Reading the interface of a minibinder, one mutant at a time

The surface this binder covers combines a helix bearing hydrophobic side chains, the loops around it, and a strand with an exposed backbone edge. It belongs to a twin-arginine translocation signal domain-containing protein from Bacteroidales, or possibly to one domain of it. None of these binders has been made or assayed, and every structure and outcome is a computed prediction.

Target sequence: MNRRNFLKSAGIAGGVFGDVEFFMQRYFDHTIDVITNPEPLDILGWPLYLPGSVARDYYKLWTKERLNRIIEAAEARGIAIEINNTARTPHEEFITMAKRAGLKFTFGSDTRNHTMGRLDYCLQVAKKCGLTRSDFFVPKRAL

Starting binder, 76 residues: MSLADRYWEAYERGDLEEAQRLAEELFEKYKPELERLKEKYKDDPYVPKVRVSFPDRPRRVLILEVDGFILAFNLN

The two are predicted to dock like this:
Amino acid sequence: MNRRNFLKSAGIAGGVFGDVEFFMQRYFDHTIDVITNPEPLDILGWPLYLPGSVARDYYKLWTKERLNRIIEAAEARGIAIEINNTARTPHEEFITMAKRAGLKFTFGSDTRNHTMGRLDYCLQVAKKCGLTRSDFFVPKRAL
Amino acid sequence: MSLADRYWEAYERGDLEEAQRLAEELFEKYKPELERLKEKYKDDPYVPKVRVSFPDRPRRVLILEVDGFILAFNLN
Repeated sequence: MNRRNFLKSAGIAGGVFGDVEFFMQRYFDHTIDVITNPEPLDILGWPLYLPGSVARDYYKLWTKERLNRIIEAAEARGIAIEINNTARTPHEEFITMAKRAGLKFTFGSDTRNHTMGRLDYCLQVAKKCGLTRSDFFVPKRAL
Repeated sequence: MSLADRYWEAYERGDLEEAQRLAEELFEKYKPELERLKEKYKDDPYVPKVRVSFPDRPRRVLILEVDGFILAFNLN
């Protein structure tokens, strides 16, 4: 389906959701592949980020089932979750679920001109979800 | 008390503006070390010690941990 026809059918139930769901399933499968890839990975960056064309459906697409699948995969590999200030992901529900499962967290900012970016979302959502110092990632190996 | 300890104290008491300021101070203090490590490992395909993945492709990220504060630096 070309982009123009997709946009024309956006107000029609079923077909538009089906196209968006097809994209989401591929996107989700890729996310799981990244997490389960045998190459070393310590932090999942920009988790749950969705491109602008589907971002309005973010909460519909990130079902509890998909969130649990990611958490289980990350927990099995000891992978930490980045809370990203630019993307403002992941959302509170995911952070709460991940904390309950024992996952660790880190913050990501938009570093510009060799200065650290703002962490407003990161700090606020972490406090709201009850994250304490012990919930934060510590590298497994020293440099 | 270390600068990192002051950051965590501010965060835990809910003084998030102070936590932001202290995080910026920590970044500036250790930025020269981060730049040195970035140069040291720029061509090493098996560094960083920590990887961060984006939805479209993996990125190489160097992580420096300082007294429980994490500094991340994009190698790309």

The binder's two helices lie against the target from His114 to Phe136, while its first strand pairs with the target's Ile43 and Gly45. Substitutions are always in the binder, and each mutant is built from and compared with the best design so far.

We begin with Y11L/A23I. In the binder's first helix, Tyr11 rests against the target's Leu123, Ala126, Lys127 and Leu131 and hydrogen-bonds to the backbone there. Ala23, in the second helix, touches the target's Met116. I'd call Y11L/A23I a predicted loser for binding the target. Leu11 gives up those contacts for the target's Phe136, while Ile23 adds the target's Leu119. Leucine probably fills the ring's space poorly, though either substitution could be responsible.

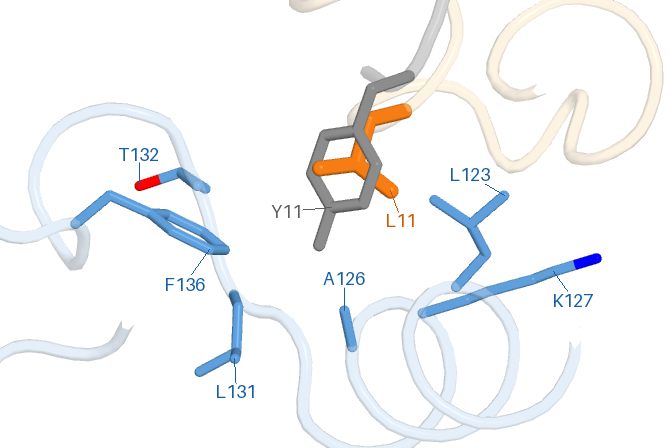
Y11L, with the old side chain gray, the new one orange, and the target's Leu123, Ala126, Lys127, Leu131 and Phe136 blue. In every panel, a dashed line is a polar contact in that particular model; the description keeps to bonds found in a majority of the models.

Y11W/Q20Y changes the same tyrosine along with the binder's Gln20, which lies against the target's Arg118 and hydrogen-bonds to the backbone of Gly117 and Leu119. Predicted binding, given this pair, drops sharply. No reliable placement of the binder emerges, so there are no new contacts to read. Both side chains grow, which makes crowding a plausible cause.

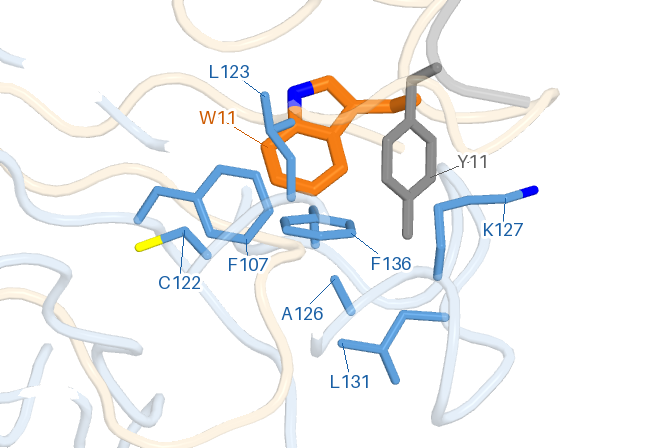
Y11W laid onto the earlier design's pose, near the target's Phe107, Leu123, Leu131 and Phe136.

F27L replaces a ring in the binder's second helix that covers the target's His114, Thr115 and Met116. Computed affinity following F27L turns out essentially unchanged. Leu27 keeps the target's Thr115 and Met116, so a smaller hydrophobic group seems sufficient beside this loop.

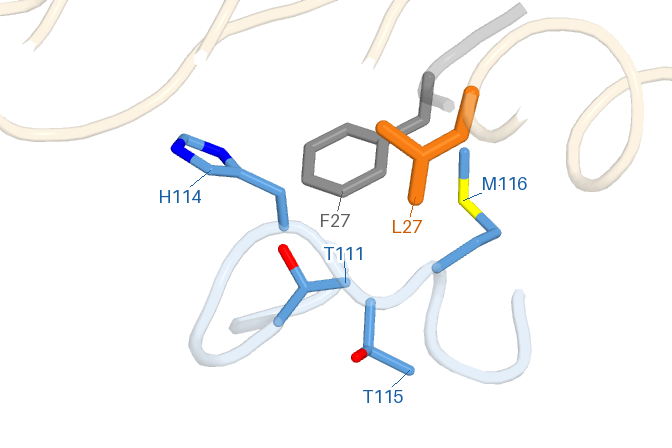
F27L beside the target's His114, Thr115 and Met116.

E24V alters the previous turn of that helix, where the binder's Glu24 leans on the target's Met116. I'd call it neutral for predicted binding. Val24 touches the target's Gly117 instead, and the lost charge, which had no salt bridge to the target, appears to matter little.

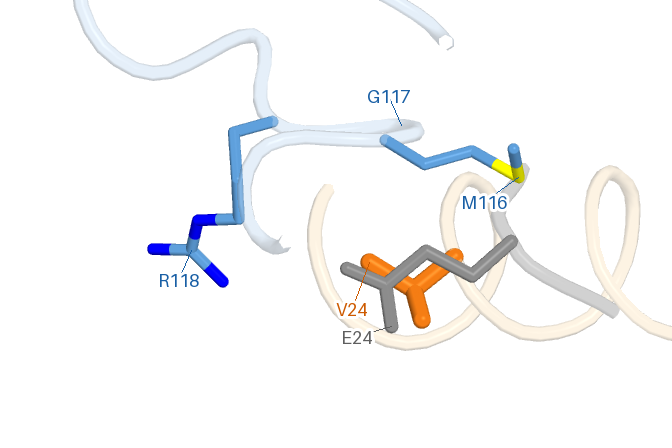
E24V with the target's Met116, Gly117 and Arg118.

Farther along, E35Q removes the charge from the binder's Glu35, which only grazes the target's His114. Modelled binding stays level. Gln35 finds no lasting partner on the target, as suits a position at the rim of the interface.

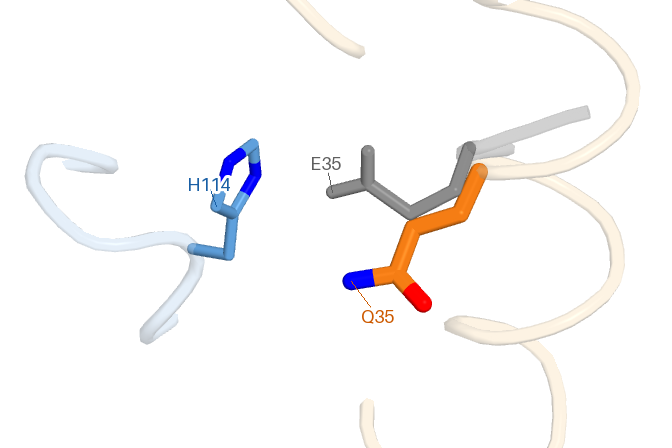
E35Q near the target's His114.

Y7F/F27L combines the leucine at 27 with a change to the binder's Tyr7, a first-helix residue that just reaches the target's Phe107 and Leu123. Predicted affinity turns out about the same. Phe7 settles against both, while Leu27 holds only the target's Met116. Removing a hydroxyl may suit these greasy neighbors, but the pair brings no net gain.

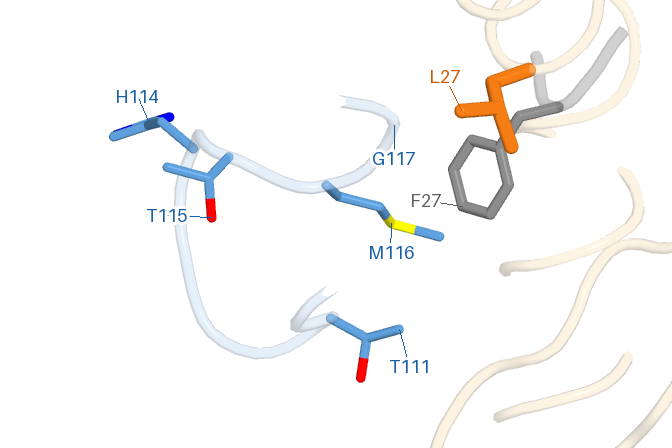
F27L in the double mutant, with the target's Thr111, His114, Thr115, Met116 and Gly117.

In G14A/L62V, the binder's loop residue Gly14 skims the target's Lys127, and Leu62, in the second strand, touches the target's terminal Leu143. I'd call the pair neutral in the prediction. Ala14 remains marginal, and the shorter Val62 scarcely reaches its partner. Neither contact seems to carry much load.

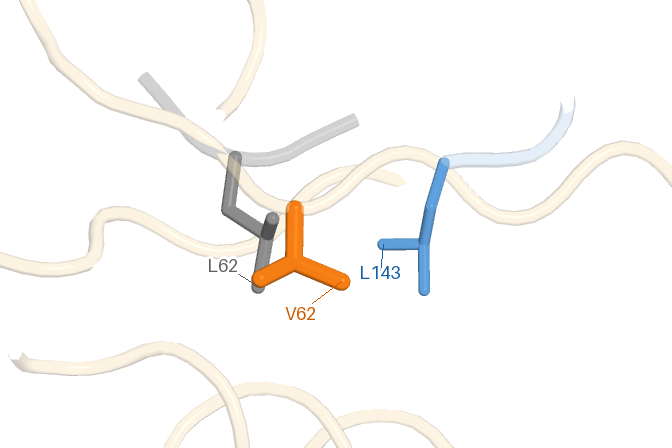
L62V beside the target's Leu143.

Y11F/R51L strips the hydroxyl from the binder's Tyr11 and replaces Arg51 in its first strand. That arginine forms a salt bridge with the target's Glu39, touches Leu41 and pairs with the backbone of Ile43. Expected binding holds steady. Phe11 loses the hydrogen bonds but nestles among the target's Phe107, Leu123, Ala126, Leu131, Thr132 and Phe136, and Leu51 retains strand pairing. The ring may therefore matter more than its hydroxyl.

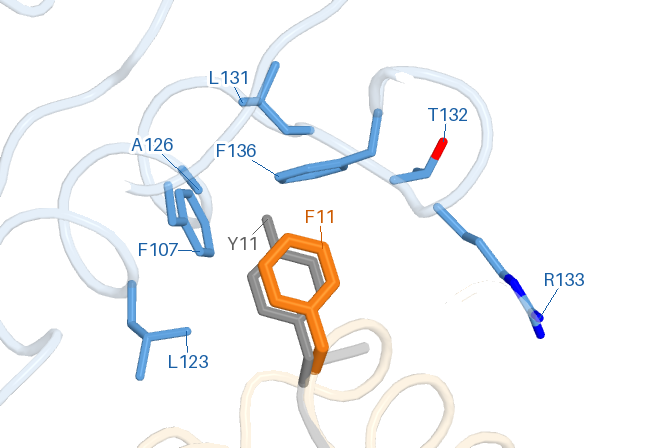
Y11F among the target's Phe107, Leu123, Ala126, Leu131, Thr132 and Phe136.

R51L alone tests the binder's arginine and its bridge to the target's Glu39. Computed affinity turns out much as before. The bridge disappears, but Leu51 still pairs with the target's Ile43. Strand pairing uses main-chain atoms, which probably explains the tolerance in this design.

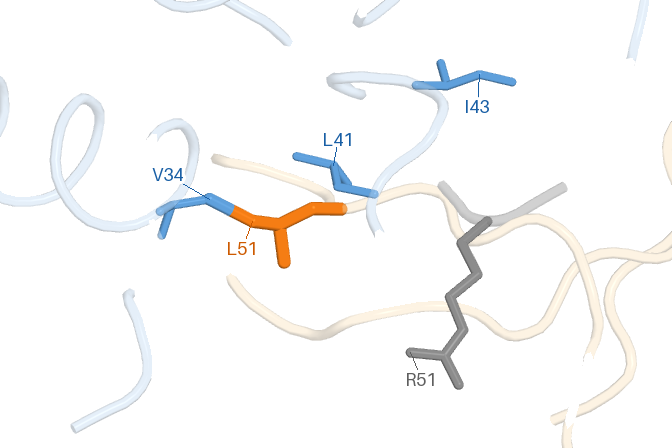
R51L, with the old binder laid onto the new pose, near the target's Val34, Leu41 and Ile43.

F27S swaps the binder's ring over the target's His114, Thr115 and Met116 for a small polar group. I'd call it neutral for modelled binding. Ser27 keeps only the target's Met116, which the binder's Phe69 now also touches, perhaps compensating. Position 27 looks permissive.

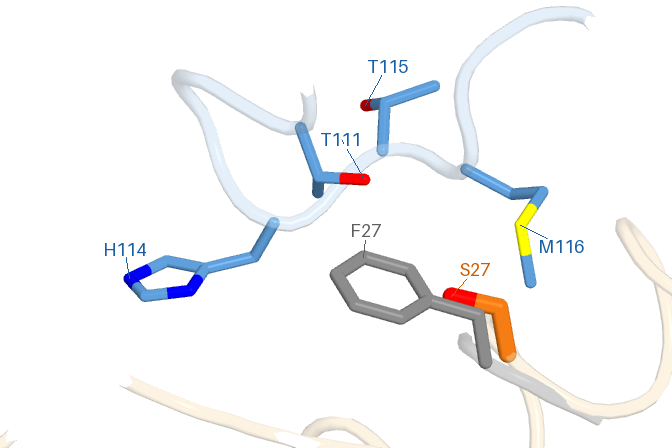
F27S with the target's Thr111, His114, Thr115 and Met116.

V52Y enlarges a residue of the binder's first strand that sits against the target's Ile43. Predicted binding stays level. Tyr52 reaches the target's Gly45 and Trp46 instead, apparently trading one contact patch for another of similar worth.

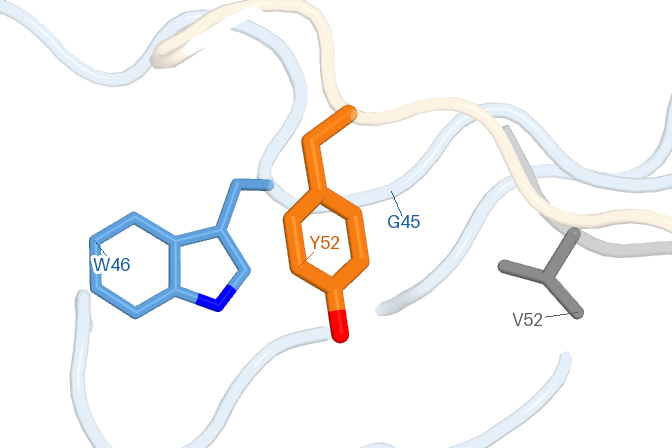
V52Y, with the old binder laid onto the new pose, beside the target's Gly45 and Trp46.

A72K/N74Y changes the binder's third strand, where neither Ala72 nor Asn74 makes a stable contact with the target. Computed affinity turns out higher, and this becomes the best design so far. Lys72 forms a salt bridge with the target's Glu82. Tyr74 hydrogen-bonds to the target's Trp46 and lies against Asp110 and Arg112, with a backbone hydrogen bond to Thr111. The binder also resettles, losing the bridge from its Asp5 to the target's Arg133 and the bonds from its Tyr11 to the target's Ala126 and Lys127 carbonyl region. Longer side chains probably recruit unused polar surface, though the credit belongs to the pair.

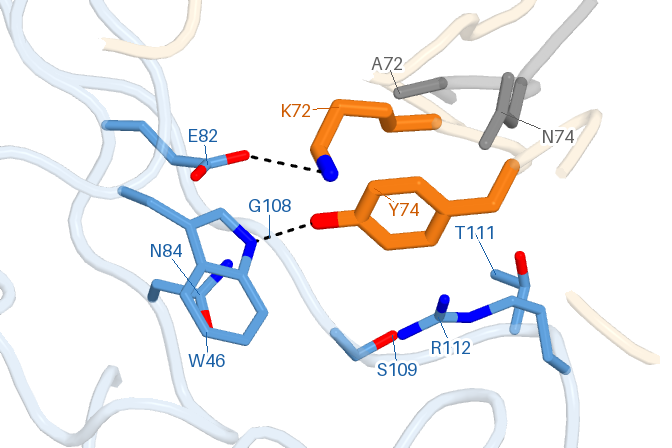
A72K and N74Y with the target's Trp46, Glu82, Asn84, Thr111 and Arg112.

On this new background comes K31F/R51L. The binder's second-helix Lys31 touches the target's Met116, while Arg51 now rests on the target's Pro40 and bonds through the backbone to Asp42 and Ile43. I'd call the pair a loser for predicted binding. The binder moves again, Phe31 meets the target's Asn113 and His114, and Leu51 touches the target's Leu44 without the earlier pairing. A disturbed strand edge is a likely cause.

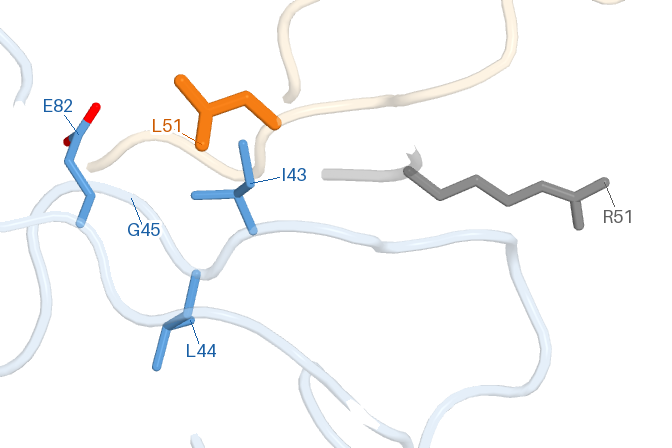
R51L in the double mutant, with the old binder laid onto the new pose, near the target's Ile43, Leu44, Gly45 and Glu82.

R51L is then tried alone, again replacing the binder's arginine alongside the target's Pro40, Asp42 and Ile43. Modelled binding drops. Leu51 only brushes the target's Leu41, Asp42 and Ile43, and its backbone bonds are gone, so this substitution could account for the preceding loss. It was harmless in the starting design, which suggests that the resettled binder relies on arginine to keep its strand seated.

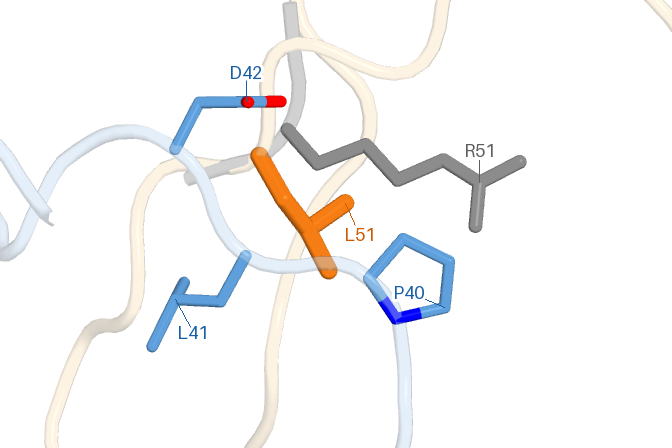
R51L with the target's Pro40, Leu41 and Asp42.

F27Y adds a hydroxyl to the binder's Phe27, which now touches the target's Thr111, Met116 and Gly117. Predicted affinity turns out unchanged. Tyr27 of the binder keeps the latter two contacts and makes no hydrogen bond to the target, so the hydroxyl seems to add nothing.

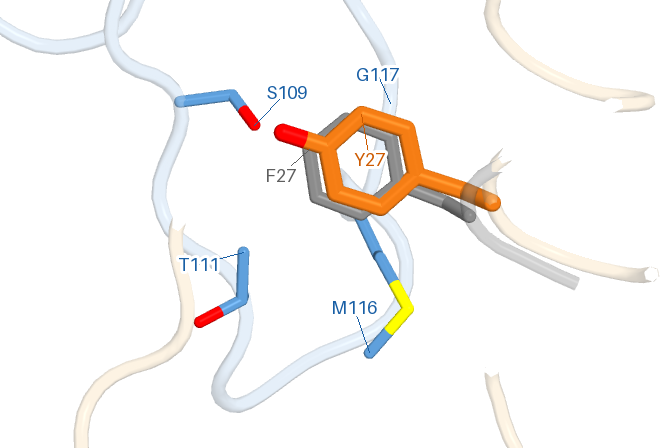
F27Y beside the target's Ser109, Thr111, Met116 and Gly117.

Y11D/N76T changes the binder's Tyr11, now surrounded by the target's Leu123, Ala126, Lys127, Leu131, Thr132 and Phe136, and its terminal Asn76, which has a backbone hydrogen bond with the target's Arg112. I'd call this a heavy loser in the prediction. The model cannot place the binder with any certainty. Burying a short, charged side chain in a largely hydrophobic pocket is probably costly, although N76T may contribute.

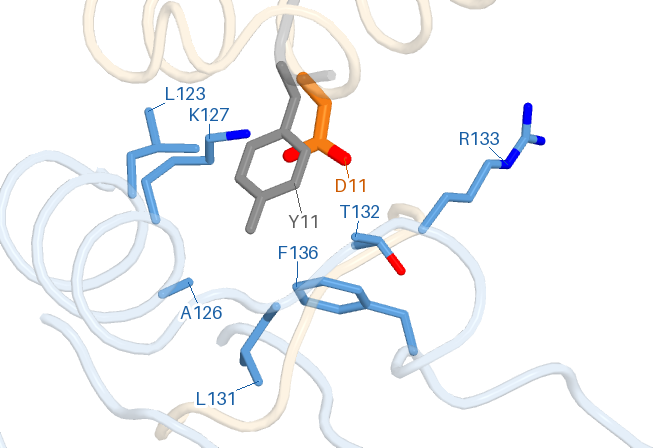
Y11D laid onto the earlier design's pose, among the target's Leu123, Ala126, Lys127, Leu131 and Phe136.

I63V shortens a residue of the binder's second strand that has only glancing contact with the target's Ile43 and Leu143. Computed binding rises, and I63V joins A72K/N74Y in the best design so far. Val63 has no persistent target contact. Elsewhere, the binder's Phe27 gains the target's Ser109, and the binder's Glu65 loses the target's Leu143. These small changes do not explain the gain.

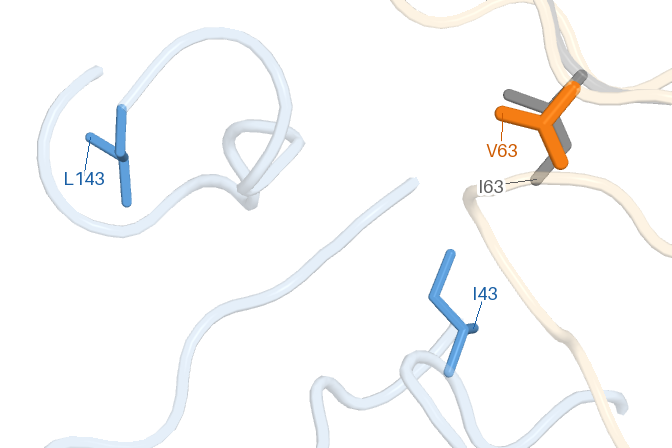
I63V near the target's Ile43 and Leu143.

A23M/Y74N enlarges the binder's Ala23, just within reach of the target's Gly117 and Leu119, and reverts Tyr74, which engages the target's Trp46 and Asp110 to Arg112. Predicted affinity turns out far lower. Met23 lies against the target's Leu119, while Asn74 hardly reaches the target's Thr111 and Arg112 and loses the bond to Trp46. Losing the tyrosine is the likely cause, but both mutants that enlarge position 23 fare badly, so methionine may share the blame.

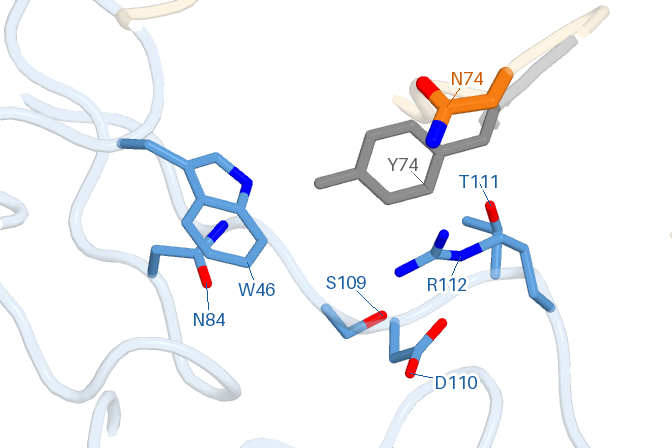
Y74N with the target's Trp46, Asp110, Thr111 and Arg112.

The best design overall carries I63V/A72K/N74Y. It is predicted to bind far better than the start, and its interface is modelled with confidence.

Final binder: MSLADRYWEAYERGDLEEAQRLAEELFEKYKPELERLKEKYKDDPYVPKVRVSFPDRPRRVLVLEVDGFILKFYLN

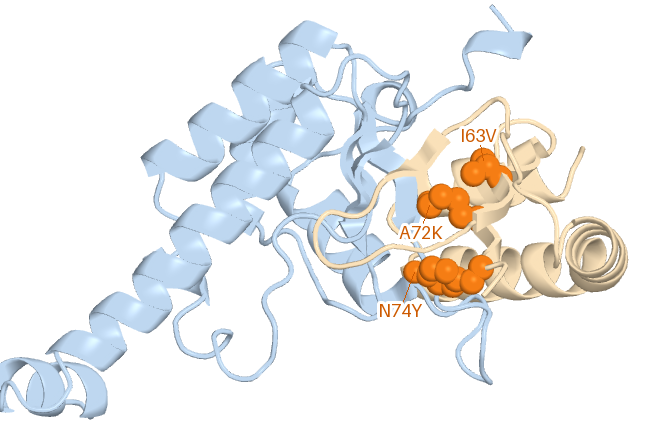
The final complex, with the target pale blue, the binder pale orange, and side chains that differ from the start as orange spheres.

For this target, the predictions favor tyrosine or phenylalanine at binder position 11, in the pocket formed by the target's Leu123, Ala126, Leu131 and Phe136. Nearby, the best design keeps its Trp8 against the target's Arg133 and Phe136, and its Gln20 bonded to the target's loop backbone. The predictions also favor Lys72 and Tyr74 together in the binder, offering a positive charge to the target's Glu82 and a polar ring to its Trp46 and Asp110 to Arg112. With that pair present, they favor keeping the binder's Arg51 and its strand pairing with the target's Asp42 and Ile43. Valine is preferred to isoleucine at binder position 63, for reasons that remain unclear.

Binder positions 24, 27 and 35 tolerate the changes tried. The predictions argue against leucine at 51 once the third strand is engaged. They also caution against leucine, tryptophan or aspartate at 11, bulkier residues at 20 or 23, and a return to asparagine at 74, though each of those losses came with a second substitution.